User: Here is a nanobody designed against an FlgD/Vpr Ig-like domain-containing protein from the FCB group. How does it sit?

Target: MQIEEGLSITEKSGTRIGEFVLHQNYPNPFNPETVIEYQLPRAADVEISIFNLQGQKMTTLVQEYRSAGSHKIIWDGTDKYSQQVASGVYLYQLKIGKFMQVKKMMLLR

Starting design: QVQLVESGGGLVQAEGSLRLSCLVSGDVPSLAIMGWYRQAPGKQREFVARIRGADSTYYADSVRGRFTISKDNSKKTLYLQMGSLQPEDTAVYYCRLLGEGVYWGQGTQVTVSS

This is the structural model for those sequences.
Amino acid sequence: MQIEEGLSITEKSGTRIGEFVLHQNYPNPFNPETVIEYQLPRAADVEISIFNLQGQKMTTLVQEYRSAGSHKIIWDGTDKYSQQVASGVYLYQLKIGKFMQVKKMMLLR
Amino acid sequence: QVQLVESGGGLVQAEGSLRLSCLVSGDVPSLAIMGWYRQAPGKQREFVARIRGADSTYYADSVRGRFTISKDNSKKTLYLQMGSLQPEDTAVYYCRLLGEGVYWGQGTQVTVSS
Repeated sequence: MQIEEGLSITEKSGTRIGEFVLHQNYPNPFNPETVIEYQLPRAADVEISIFNLQGQKMTTLVQEYRSAGSHKIIWDGTDKYSQQVASGVYLYQLKIGKFMQVKKMMLLR
Repeated sequence: QVQLVESGGGLVQAEGSLRLSCLVSGDVPSLAIMGWYRQAPGKQREFVARIRGADSTYYADSVRGRFTISKDNSKKTLYLQMGSLQPEDTAVYYCRLLGEGVYWGQGTQVTVSS
């Protein structure tokens, strides 16, 4: 799995600008719920997915068209079969077309 | 803004059945996790069941085989079918939804008499 960090545009600005942003989850570490925030400069088809460190997809939290603005979604530490996943490090990914940003989070039960 | 309203609680004899409903209003992501929790007098609120999508379900050990969670997206309603009820199932039952925030209903009382 190829993972890209955010764009250099964010380095130039203390001002909100038109870019996709994936924020660090909070709380982190979490047990078992965490908030994932993201920003869309324009409406888009958004996918937010959770992976383990082996790159296996645990679940998809968002897969739908979302309006421009700030958004949140909560993950409760369960997989696509509604089973609890083990404590550990997980990746969460914002994907919009070719744009992709990934961050780590720590689940501590 | 999301709101959850439970109904269907009441008094029932042991071995009886009840069906709880949770009406959801507001904008809710299609993959939002929904569930039921309960709180008996003097106890902490505990997990009962959760559902993701149409049919990905999970149950607490104490209710597995007796309770069934389901939802009807066209009616925006989450259900809990409770069978083989016992006095230990007496509690206030709460609907819960994980969307852009954590949302709880007001609760509905279930009382199971011996």

Expert: It lies across target strands and neighbouring loops. With each chain numbered sequentially, not by an antibody scheme, CDR1 meets target T60, L61, E64 and D76, while CDR2 covers T59 and much of the stretch from D76 to Q83. CDR3 pairs backbones with target I74 and forms salt bridges to E33 and R66. Every structure and outcome here comes from prediction, and none from measurement.

User: Binder E100, in CDR3, forms a salt bridge with target R66 and rests on K72. Does E100D make the association less stable?

Expert: No, predicted stability is about the same. The shorter aspartate keeps K72 but loses R66, which pairs with binder D27 instead, perhaps compensating. The starting design remains the parent.

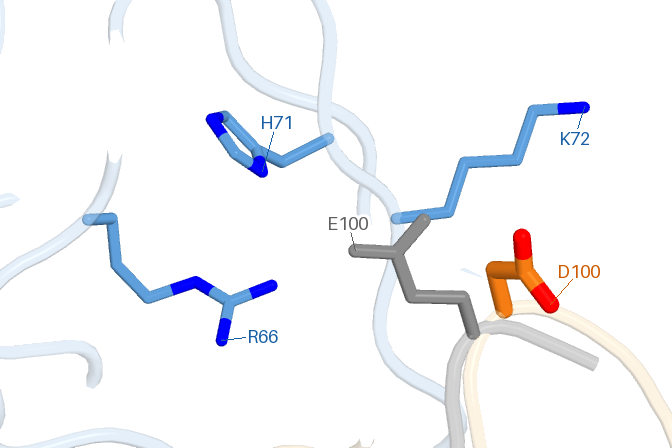
E100D near target R66 and K72, with the old side chain gray, the new one orange and target residues blue. Only one of the repeated predictions is pictured each time, with dashes for its possible hydrogen bonds; the text follows the consensus of the predictions, so the two can differ.

User: In CDR3, G99 shares a backbone hydrogen bond with target I74, which G101 only grazes. Tell me if G99W+G101S compromises binding.

Expert: It doesn't; predicted binding strengthens, and this becomes the parent. W99 keeps the backbone bond and lies against target L61, V62 and I73, while S101 stays peripheral. Binder L31 gains target Q63, and S30 loses its bond to E64. Covering hydrophobic surface plausibly helps, though this pair cannot apportion credit.

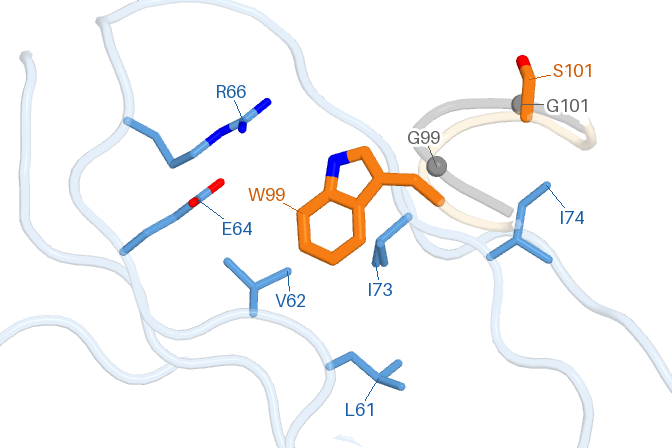
G99W+G101S near target L61, V62, I73 and I74.

User: R50, in CDR2, leans on target S82 and hydrogen-bonds to its backbone. Your verdict on R50K: tighter, looser or the same?

Expert: Looser, by prediction. Lysine forms a salt bridge with target D76 but gives up S82, and binder R52 loses its bond to the T78 backbone. Charge alone apparently cannot replace arginine's reach and multiple hydrogen-bond donors.

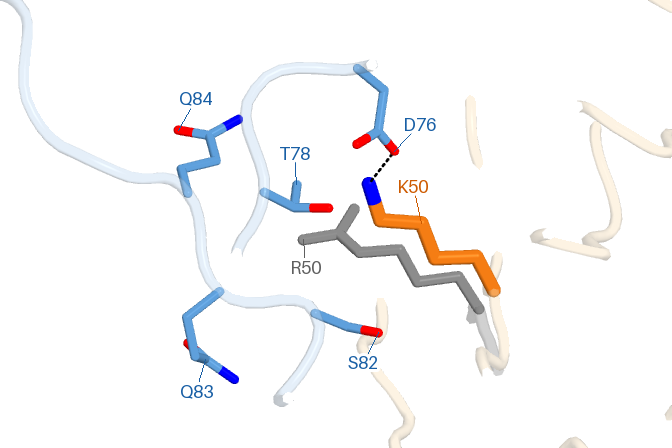
R50K near target D76, T78 and S82.

User: In this parent, E100 just rests on target K72. Is E100I tolerated without loss of affinity?

Expert: No, predicted affinity falls sharply, and no reliable binding arrangement emerges. A branched hydrocarbon may suit the neighbourhood of a lysine less well than either acid does.

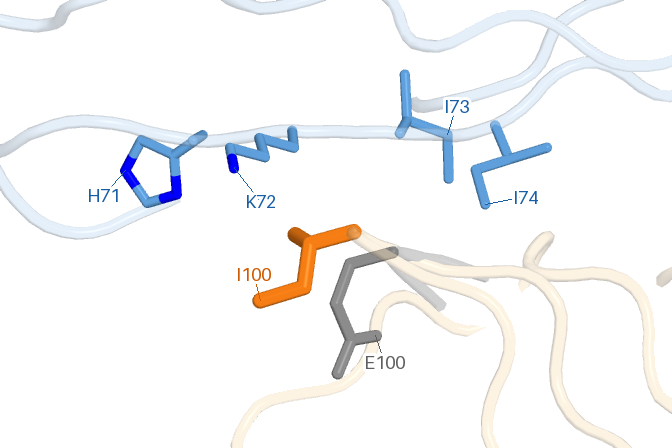
E100I near target K72 and I74.

User: L31, in CDR1, lies along target T60, L61, V62 and Q63. How does L31V compare with the parent?

Expert: Its predicted affinity falls far short, and the complex cannot be modelled with confidence. Valine is hydrophobic too, but probably too short to fit this strand as leucine does.

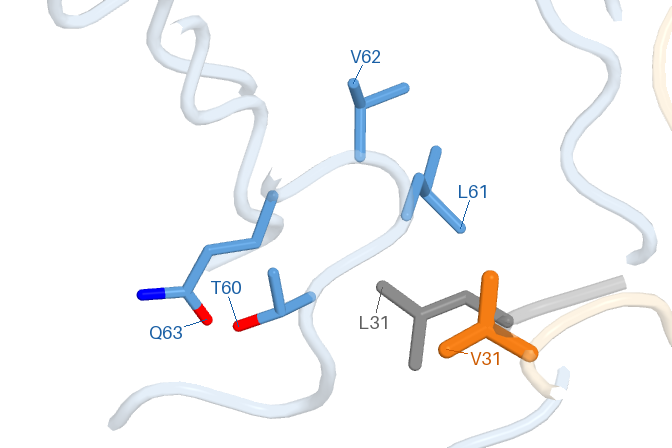
L31V near target T60 through Q63.

User: V102, in CDR3, only brushes target E33 and I74. Does V102T push affinity up or down?

Expert: Up, in the prediction, so it carries forward. Threonine has a similar shape with a hydroxyl and remains just as peripheral, so the contacts don't explain the gain.

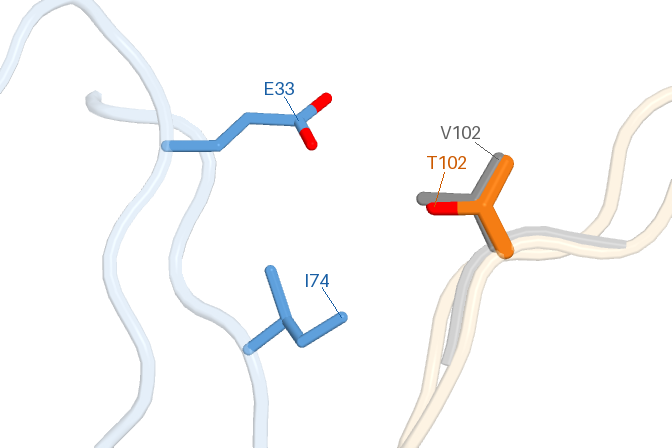
V102T near target E33 and I74.

User: R50 still holds target S82. Does R50N make the association less stable?

Expert: Yes, the modelled association is much less stable. Asparagine hardly reaches target D76 or S82, and binder S56 loses a bond to the S82 backbone. Being shorter and uncharged, it probably supplies even less of arginine's chemistry than lysine does.

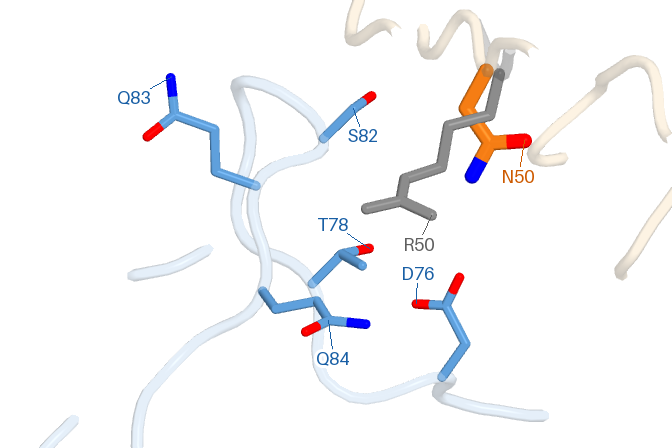
R50N near target D76 and S82.

User: R96, in CDR3, forms a salt bridge with target E33. Tell me if R96K compromises binding.

Expert: Yes, predicted binding suffers badly. The salt bridge survives, but binder L31 loses target L61, and R52 loses its bonds to the T78 and D79 backbones. Arginine's geometry may help seat the whole binder.

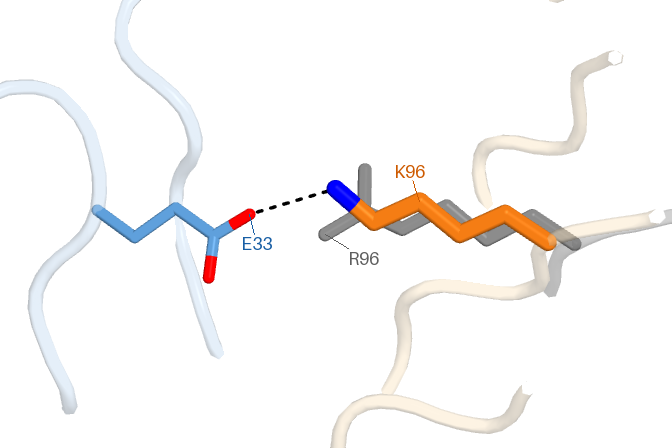
R96K near target E33.

User: W99 covers target L61, V62 and I73 and pairs backbones with I74. Is W99G tighter, looser or the same?

Expert: Much looser, as computed. The backbone bond remains, but the hydrophobic packing goes. New contacts from binder D27 and P29 to target R66, and from S30 to E64, don't make up for it. Since S101 is retained, this isolates the value of the tryptophan.

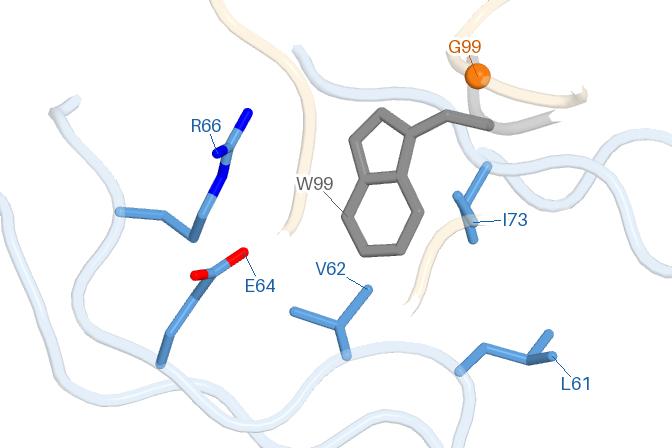
W99G near target L61, V62 and I73.

User: With W99 on that patch and E100 against target K72, is W99I+E100Y tolerated?

Expert: No, a great deal of predicted affinity is lost, and the binder's placement becomes uncertain. Isoleucine offers less surface than tryptophan, and tyrosine removes the acid beside K72. Either or both could be responsible.

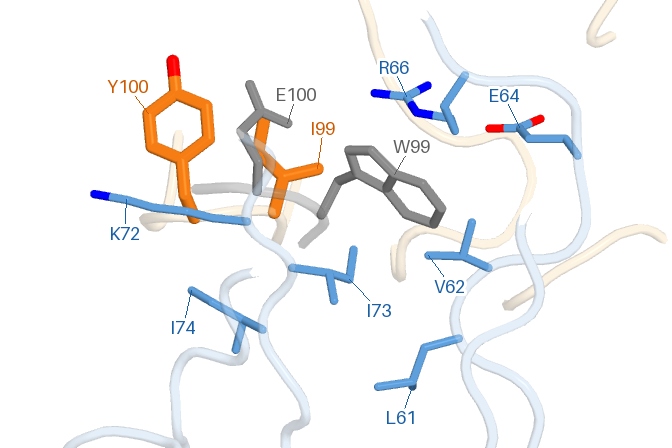
W99I+E100Y near target L61, V62, K72 and I73.

User: Y58, in CDR2, sits against target S82 and Q83. How does Y58G compare with the parent?

Expert: It is predicted to outperform the parent, and replaces it. Glycine scarcely meets those residues, but binder T57 gains a backbone hydrogen bond to Q83 and R50 settles against T78, although R52 loses its bond to the T78 backbone. Removing the ring may let CDR2 fit more closely.

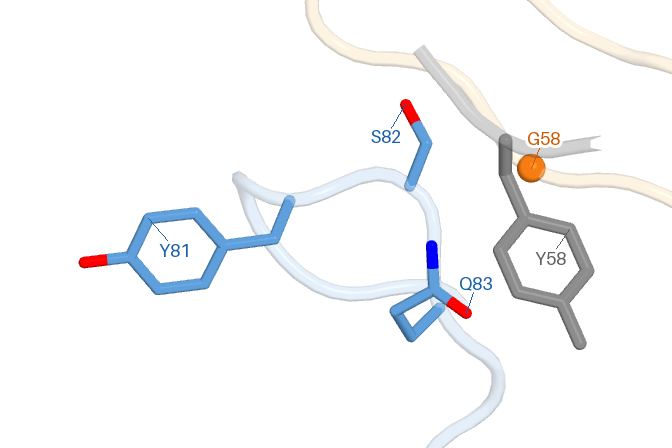
Y58G near target S82 and Q83.

User: Now L31 touches target T60, V62 and Q63, while R50 pairs with D76 and contacts T78 and S82. Does L31V+R50G move affinity up or down?

Expert: Far down, in the prediction. V31 meets target E64 instead, G50 hardly touches S82, and binder S56 loses bonds to K80 and S82. Binder P29, F47 and R52 find new contacts, suggesting a shifted fit. Shortening either position is already unfavorable on its own, so both may contribute.

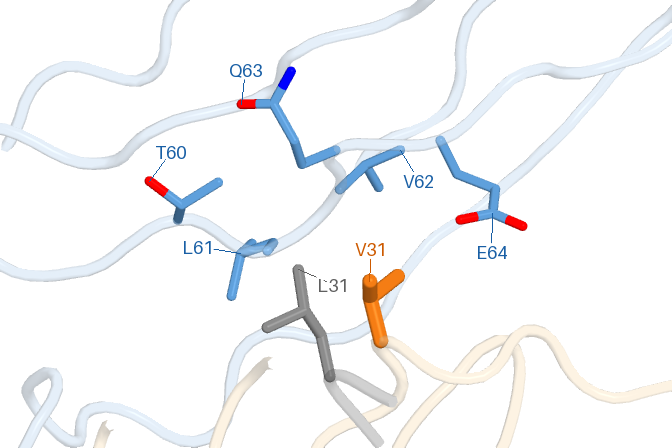
L31V, from L31V+R50G, near target T60 through E64.

User: R52, in CDR2, hydrogen-bonds to target T78 and the D79 backbone and lies against K80. E100 rests on K72. Does R52V+E100Q make the association less stable?

Expert: Yes, far less stable by prediction, with no dependable docking position. Valine cannot make arginine's side-chain hydrogen bonds, and glutamine drops the negative charge, but the two effects can't be separated.

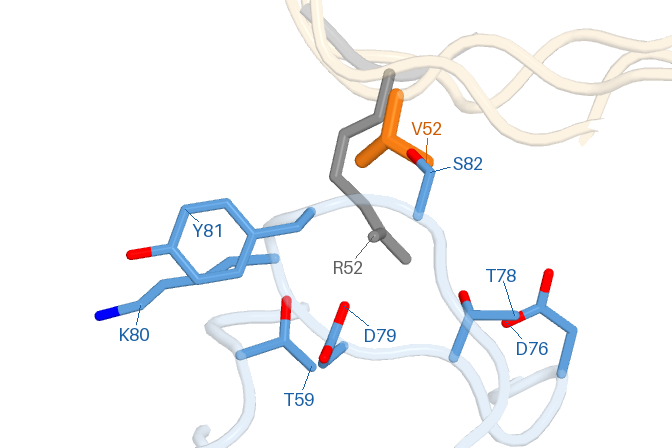
R52V, from R52V+E100Q, laid onto the parent's pose near target T78, D79 and K80.

User: D55, in CDR2, has no lasting target contact, and E100 still touches K72. Tell me if D55G+E100D compromises binding.

Expert: It doesn't; predicted binding improves, making this the parent. G55 stays clear of the target and D100 keeps K72. Binder R52 regains the T78 backbone and W99 adds target E64, while S56 loses a bond to the S82 backbone. E100D alone is neutral in the starting design, which hints at a role for G55, but the background differs.

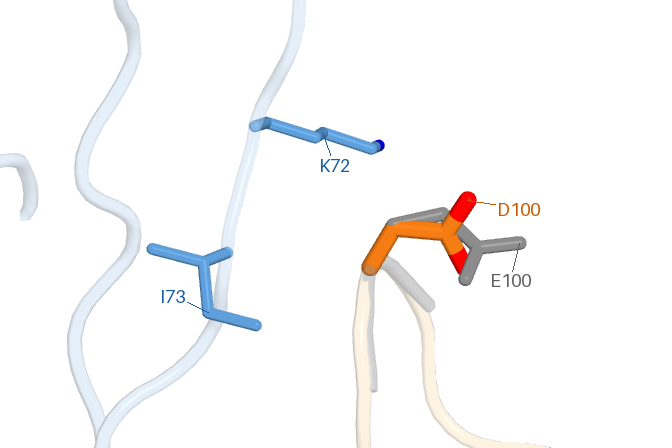
E100D, from D55G+E100D, near target K72 and I73.

User: D100 rests on target K72, and T102 skims E33 and I74. What is the verdict on D100E+T102N?

Expert: Predicted binding is looser. E100 keeps K72 and adds a salt bridge with target R66, while N102 stays peripheral. The contacts don't account for the decline, but an extra salt bridge evidently guarantees nothing.

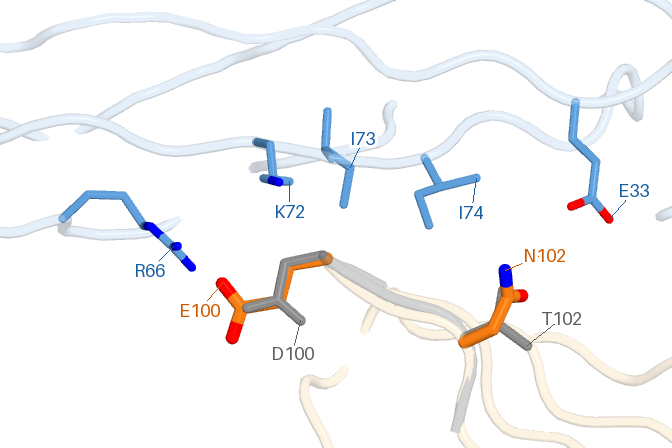
D100E+T102N near target E33, R66, K72 and I74.

User: G58 barely meets target S82 and Q83, and D100 touches K72. Is G58Y+D100E tolerated?

Expert: No, predicted affinity drops steeply. Y58 returns to S82 and Q83, and E100 keeps K72. Binder T57 loses its bond to Q83, and R50 loses T78 and D76, with R52 taking over the D76 salt bridge. This largely undoes the changes seen with Y58G, so the ring is a suspect, though D100E may share the blame.

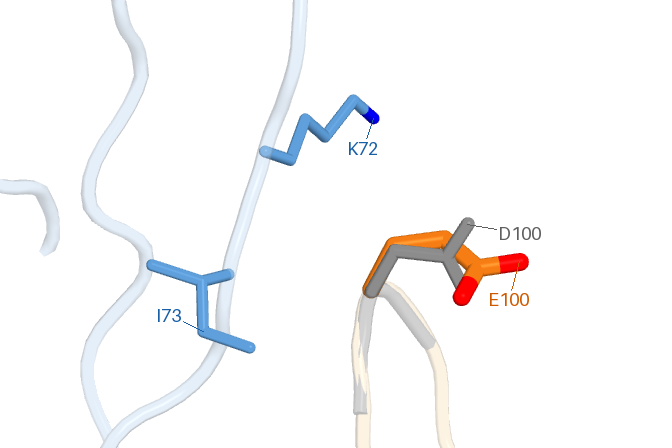
D100E, from G58Y+D100E, near target K72 and I73.

User: I33, in CDR1, lightly touches target D76 and T78. How does I33Y compare with the parent?

Expert: It falls far short in predicted affinity, and no trustworthy complex emerges. Light contact need not mean spare room, and the ring may crowd this target loop.

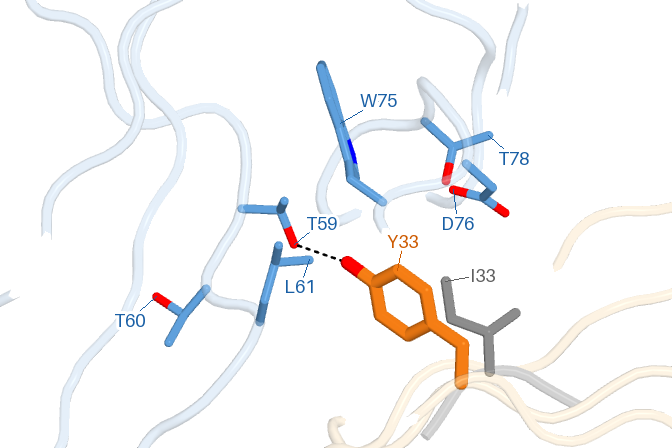
I33Y near target D76 and T78.

User: Which design is best overall, and what does this target want?

Expert: The best carries D55G+Y58G+G99W+E100D+G101S+V102T. It is predicted to bind far better than the starting design, with a confidently modelled interface.

Final design: QVQLVESGGGLVQAEGSLRLSCLVSGDVPSLAIMGWYRQAPGKQREFVARIRGAGSTGYADSVRGRFTISKDNSKKTLYLQMGSLQPEDTAVYYCRLLWDSTYWGQGTQVTVSS

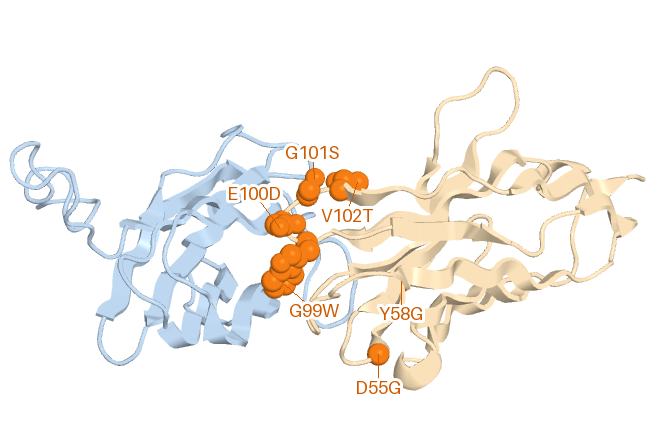
The final complex, with the target pale blue, the binder pale orange and side chains that differ from the start as orange spheres.

The predictions favor two kinds of contact. Along the target strands, they favor leucine at binder position 31, against T60 through Q63, and tryptophan at 99, covering L61, V62 and I73 while its backbone pairs with I74. Binder L98 also contacts I74, though it is never varied.

At the target loops, they favor arginine: at binder position 50 for D76, T78 and S82, at 96 for E33, and probably at 52 for T78 through K80. Glycine at 58 appears to let binder T57 bond to target Q83, alongside the bonds from S56 to K80 and S82. An acid suits position 100, next to target K72, and threonine is preferred to valine at 102.

They argue against shortening L31 or W99, substituting lysine for R50 or R96, and placing a hydrophobic residue at 100 or tyrosine at 33 or 58.